# Nanobody design against an anti-sigma factor antagonist

The target is an anti-sigma factor antagonist, with the sequence: MIIRTELEPSRRVVHLVGRFDAHEAPVFRDVVHPLLTAEFTVLHIDLAQVAFVDSTALSELVRLQKAARAVNGEVILVDVSDPVRVILEITELAPLFTIEQTSAESL

The starting nanobody, numbered sequentially rather than by an antibody scheme, is: QLQLVESGGGLVQAGGSMRLSCAASGSISNAIMGWHRQAPGKQRELVAAIRGEKTVYDDSVKGRFTISRDNTKNTVYLQMNSLKVEDTAVYYCARLDFADGGYDYWGQGTQVTVSS

All structures and changes in binding described here are computational predictions, not laboratory measurements.

## The surface around target Ile90 and the middle of CDR3

The first candidate, Ile50Trp in the binder's CDR2, is computed to be strongly unfavorable relative to the starting design. Ile50 only grazes target Ile90, and with tryptophan the complex cannot be modelled reliably. Since there is little direct contact to lose, the large indole ring may instead disturb the shape of CDR2. The starting design remains the current lead.

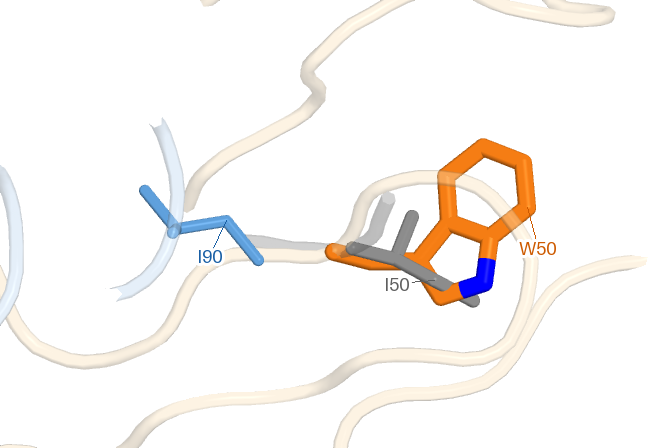
Binder change Ile50Trp beside target Ile90, with the old side chain in gray, the new one in orange and the target in blue. Throughout, dashed lines are the polar contacts of just the one model drawn; the discussion ignores those that don't recur across predictions.

Ala49Met, one position earlier in the binder, is computed to be unfavorable. The methyl group of Ala49 rests against target Ile90, whereas the methionine variant has no dependable binding geometry. A plausible reading is that the two surfaces approach too closely here to admit a long side chain.

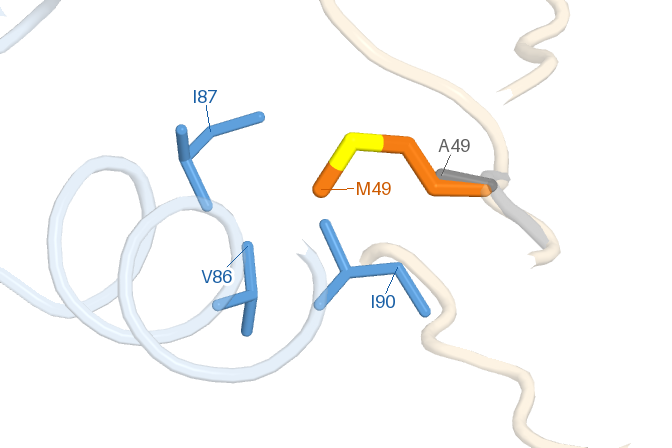
Ala49Met laid onto the earlier design's pose, with target Val86, Ile87 and Ile90.

In CDR3, Asp100Glu is computed to be unfavorable. Binder Asp100 has no persistent partner on the target, and the change keeps its charge while adding only a methylene group. The placement of the nanobody nevertheless becomes uncertain, a result the contacts do not explain.

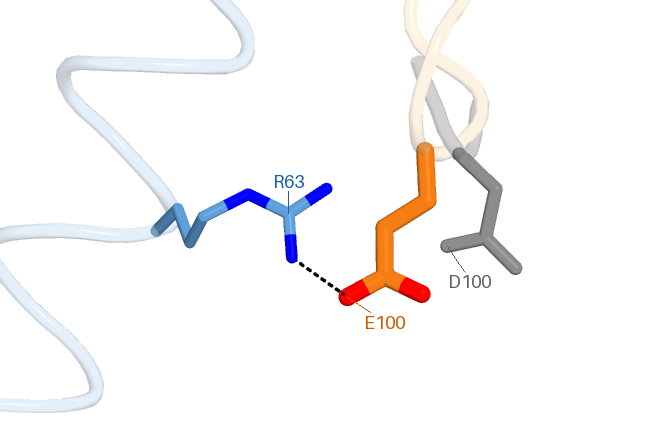
Asp100Glu, shown with target Arg63.

For Ile32Ser in CDR1, the computed effect is unfavorable. Binder Ile32 lies against target Ile90 and Thr91, and no trustworthy arrangement emerges with serine. A small polar side chain probably cannot cover the nonpolar parts of these residues as isoleucine does, so Ile32 stays.

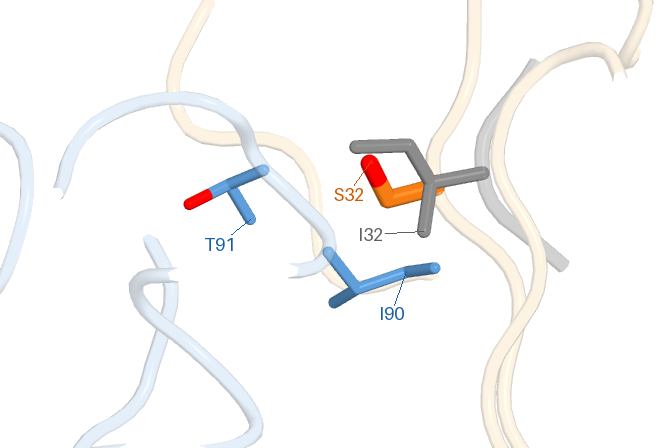
Ile32Ser next to target Ile90 and Thr91.

## CDR3 and the helix at target Ser55

The CDR3 change Tyr103His is computed to be favorable, and this candidate becomes the current lead. Binder Tyr103 forms a hydrogen bond to target Ser55 through its backbone, while His103 makes only light contact with target Ser55 and Thr56. These contacts do not account for the gain. The smaller polar ring may be easier to accommodate beside the target's hydroxyl groups, but that is conjecture.

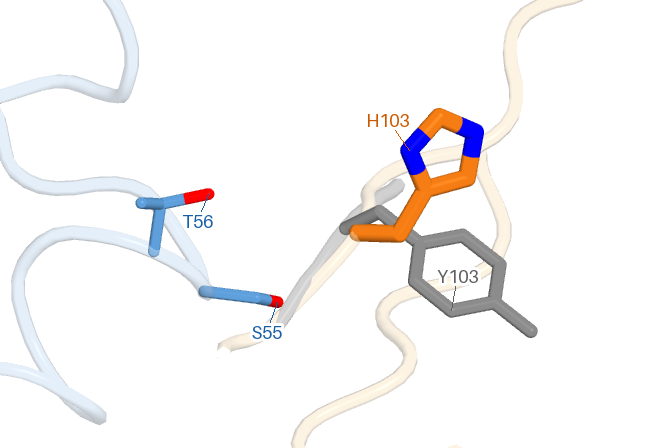
Tyr103His with target Ser55 and Thr56.

Gly102Pro, made next to the new histidine, is computed to be about neutral and is not carried forward. The backbone of binder Gly102 hydrogen-bonds to target Thr56, whereas proline lays its ring against target Ser55, Thr56 and Ser59.

Framework contacts also shift. Binder His36 meets target Phe52, and binder Gln43 leaves target Arg19 to touch target Gly18 and bond to the backbone of target Ala51. Binder Arg44 loses its backbone hydrogen bond to target Arg19, and binder Lys54 no longer rests against target Glu89. The gains and losses may roughly cancel.

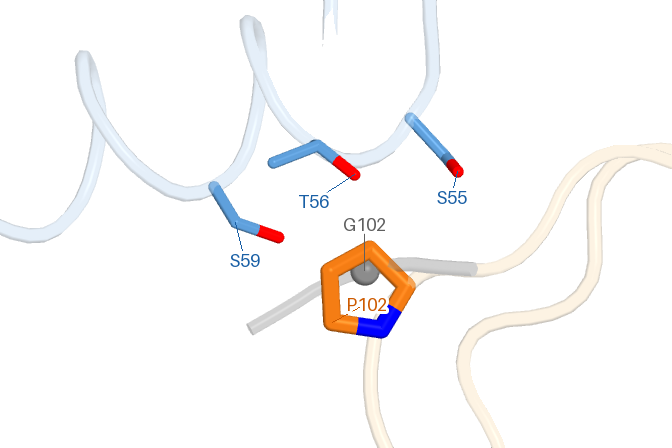
Gly102Pro with target Ser55, Thr56 and Ser59.

At the base of CDR3, Leu96Phe is computed to be unfavorable. Binder Leu96 brushes target Ser55 and Ile87, and phenylalanine makes fuller contact with that isoleucine. Added hydrophobic contact would ordinarily be expected to help, so the cost may lie in fitting a rigid aromatic ring beneath the loop.

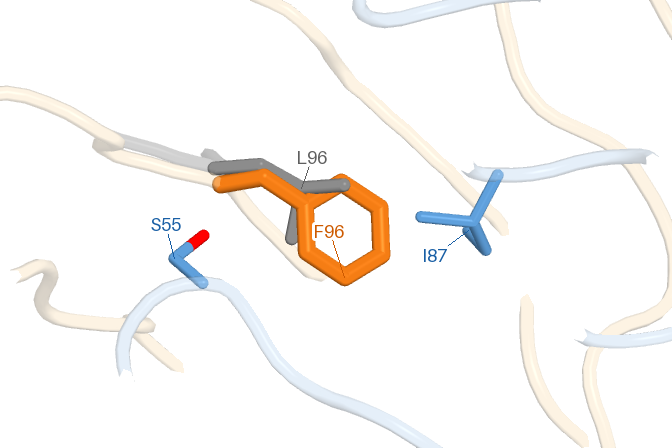
Leu96Phe near target Ser55 and Ile87.

## The loops facing target Thr56 and Ile90

Ile32Asn in CDR1 is computed to be strongly unfavorable. Binder Ile32 covers target Ile90 and Thr91 in the current lead, and the asparagine variant cannot be positioned with confidence. Asparagine is closer to isoleucine in size than serine is, which suggests that volume alone is insufficient and that a polar amide suits this patch poorly.

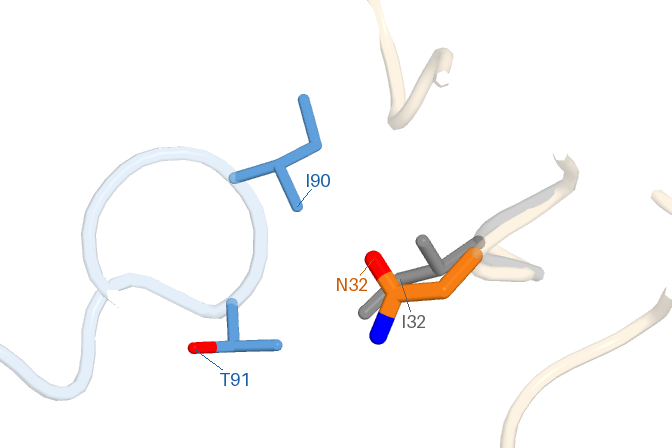
Ile32Asn superimposed on the earlier design's pose, with target Ile90 and Thr91.

With Gly102Gln in CDR3, the computed outcome is strongly unfavorable. The glycine's backbone hydrogen bond to target Thr56 gives way to marginal contact with target Ser55 and Thr56. As with proline, binder Gln43 and Arg44 lose their hold on target Arg19, and binder Lys54 stops leaning on target Glu89.

Binder Leu46 gains contact with target Val86, but like charges also draw together: binder Arg44 with target Arg19, and binder Asp58 with target Asp82. Glutamine thus appears to incur the losses seen with proline without the close fit of its ring, and possibly with added repulsion.

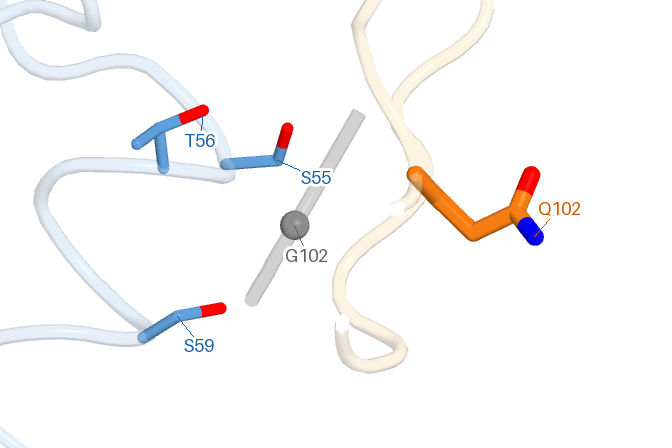
Gly102Gln alongside target Ser55, Thr56 and Ser59.

The CDR2 candidate Lys54Trp is computed to be unfavorable by a wide margin. Binder Lys54 donates a hydrogen bond to the backbone of target Glu89 and lies along target Glu89 and Ile90. Tryptophan yields no reliable model of the complex. Its bulky, rigid ring probably cannot substitute for a flexible chain with a positive tip at this acidic end of the helix.

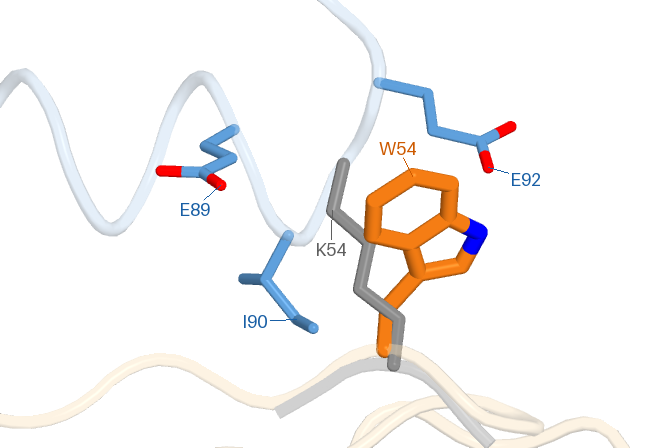
Lys54Trp placed on the earlier design's pose, with target Glu89, Ile90 and Glu92.

Asp100Gly in CDR3 is computed to be unfavorable. Neither residue makes a lasting contact with the target, so the interface offers no direct explanation. Because both lengthening and removing the side chain are disfavored, aspartate may help set the conformation of the binder's loop.

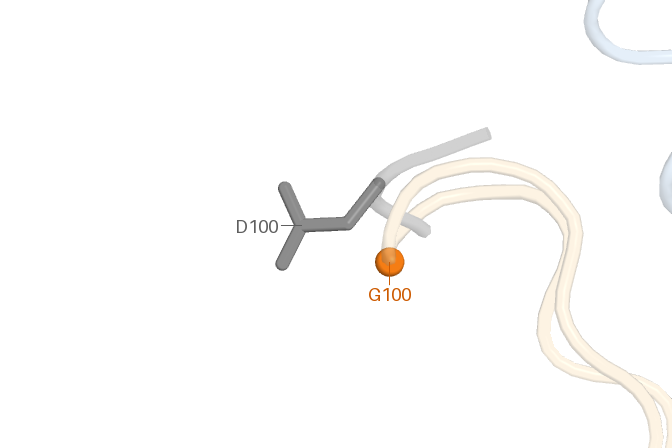
Asp100Gly, with no target residue close enough to be drawn.

Back in CDR2, Ile50Tyr is computed to be unfavorable. Tyrosine, like isoleucine, only skims target Ile90. Binder Asp104 gains contact with target Ser55, but hydrogen bonds are lost between binder Arg51 and the backbone of target Ile90, and between the backbone of binder Arg44 and target Arg19. Together with the tryptophan result, this suggests that aromatic bulk at position 50 unsettles neighboring residues, with the larger ring costing more.

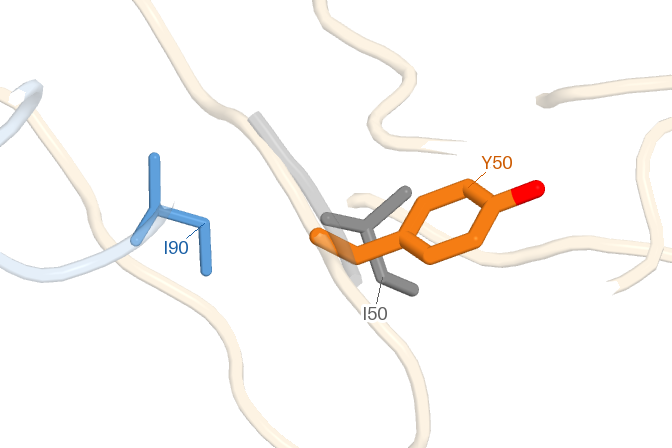
Ile50Tyr beside target Ile90.

The computed effect of Ala99Ser in CDR3 is essentially neutral, and the current lead is retained. Neither side chain engages the target steadily, which is consistent with tolerance of a small substitution. Binder Asp104 loses a hydrogen bond to the backbone of target Ser55, with no evident net cost.

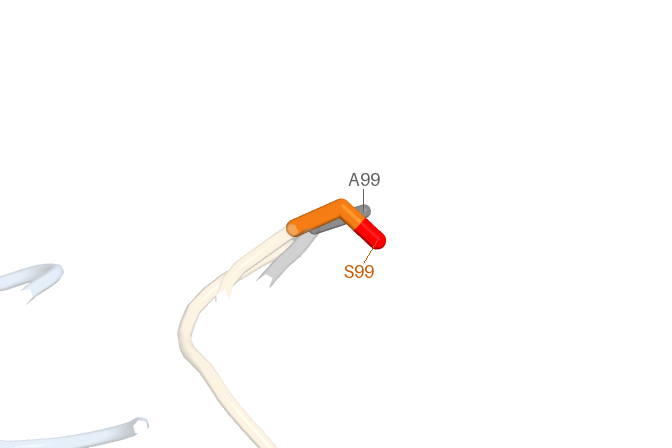
Ala99Ser, with no target residue near enough to appear.

## The helical faces at target Val86, Thr91 and Ser59

Val56Pro in CDR2 is computed to be favorable and joins Tyr103His in the current lead. Binder Val56 contacts target Val86, Glu89 and Ile90, and proline keeps only the hydrophobic partners, Val86 and Ile90.

In the framework, binder His36 gains contact with target Phe52, while binder Gln43 reaches target Gly18 and hydrogen-bonds to the backbone of target Gln49. Binder Gln43 and Arg44 give up their contacts with target Arg19, and binder Arg51 loses its bond to the backbone of target Thr91. Proline restricts the backbone while remaining nonpolar, so the benefit may come from a slightly different seating of the nanobody.

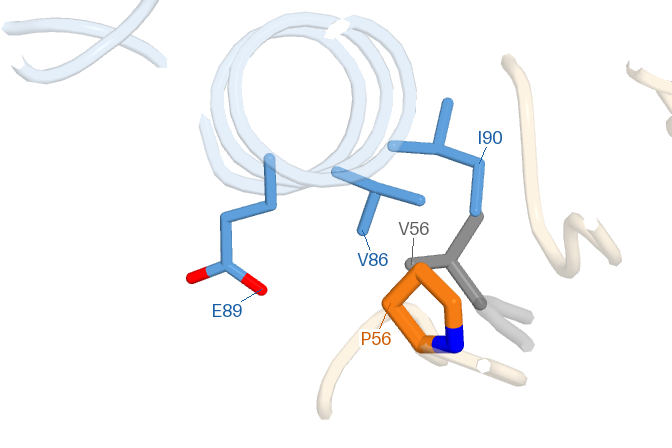
Val56Pro with target Val86, Glu89 and Ile90.

On this background, Ile32Met in CDR1 is computed to be strongly unfavorable. Binder Ile32 still sits against target Ile90 and Thr91, whereas methionine leaves the binding geometry unresolved. Hydrophobicity alone therefore seems insufficient. Taken with serine and asparagine, the result points to a need for the compact, branched, nonpolar shape of isoleucine.

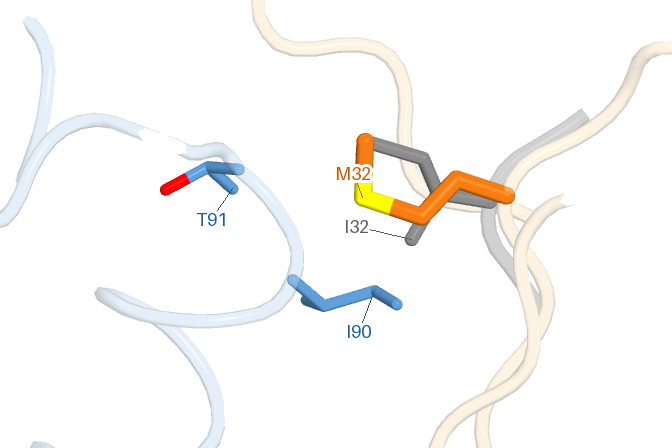
Ile32Met next to target Ile90 and Thr91.

Gly102Pro, now made in the presence of binder Pro56, is computed to be favorable and is carried forward. Proline again exchanges the backbone hydrogen bond to target Thr56 for close contact with target Ser55, Thr56 and Ser59. The backbone of binder His103 gains a hydrogen bond to target Ser55. Meanwhile, binder Phe98 loses contact with target Leu58, and binder Gly101 loses its backbone bond to target Ser59.

Only Val56Pro distinguishes this candidate from the earlier, neutral one, so the predicted value of Pro102 depends on its background. Each proline separately produces a similar shift in framework contacts, suggesting that the two suit the same seating on the target.

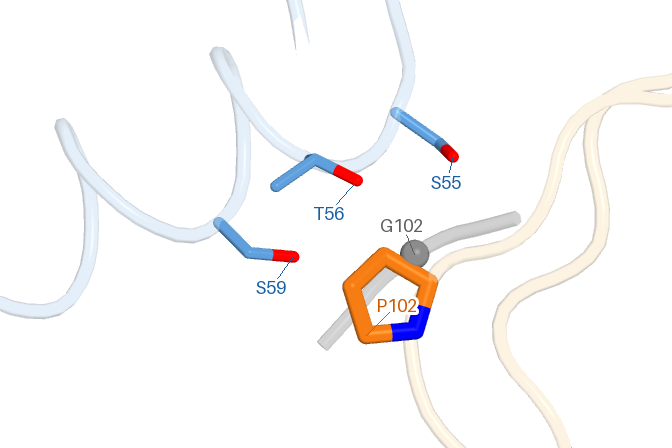
Gly102Pro beside target Ser55, Thr56 and Ser59.

## The complete interface

The best design overall combines Val56Pro, Gly102Pro and Tyr103His. It is computed to be far more favorable than the starting nanobody, although confidence in its predicted interface is only moderate.

Its sequence is: QLQLVESGGGLVQAGGSMRLSCAASGSISNAIMGWHRQAPGKQRELVAAIRGEKTPYDDSVKGRFTISRDNTKNTVYLQMNSLKVEDTAVYYCARLDFADGPHDYWGQGTQVTVSS

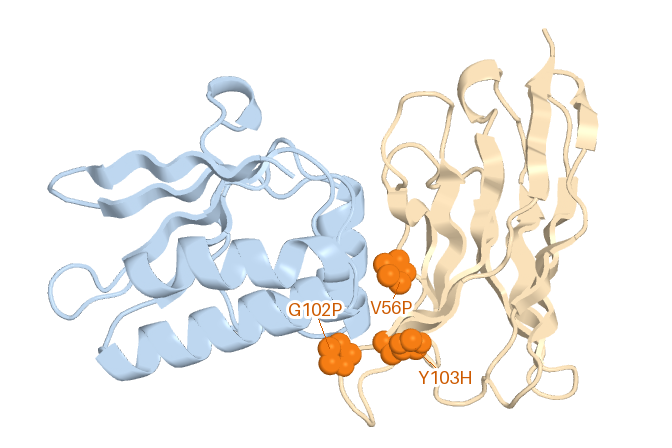
The whole final complex, with the target in pale blue, the binder in pale orange and the side chains that differ from the start as orange spheres.

The predictions favor a compact, nonpolar binder surface against the target helix bearing Val86, Ile87, Ile90 and Thr91. Binder Ile32, Leu46, Ala49, Pro56 and Leu96 supply it. Among the residues tried, the preferences are for isoleucine at 32, a small side chain at 49, proline at 56 and leucine rather than an aromatic ring at 96. Long, positively charged side chains appear to suit the edge of this patch, where binder Arg51 bonds to the backbone of target Ile90 and binder Lys54 forms a salt bridge with target Glu92.

At target Ser55, Thr56 and Ser59, the models favor a closely fitted CDR3. Histidine is preferred to tyrosine at binder position 103, and proline is preferred at 102 once Pro56 is present. Binder Asp104 hydrogen-bonds to target Ser55, and binder Phe98 spans target Ser55 and Thr91. Framework residues His36, Gln43, Arg44 and Trp106 gather around target Phe52, although no candidate tests them directly.

The predictions argue against polar residues or methionine at binder position 32, added bulk at 49, 50 and 96, tryptophan at 54 and glutamine at 102. They also favor keeping binder Asp100, despite its lack of a steady partner. Overall, this target is predicted to reward close fit and well-placed backbone restraint more than large side chains.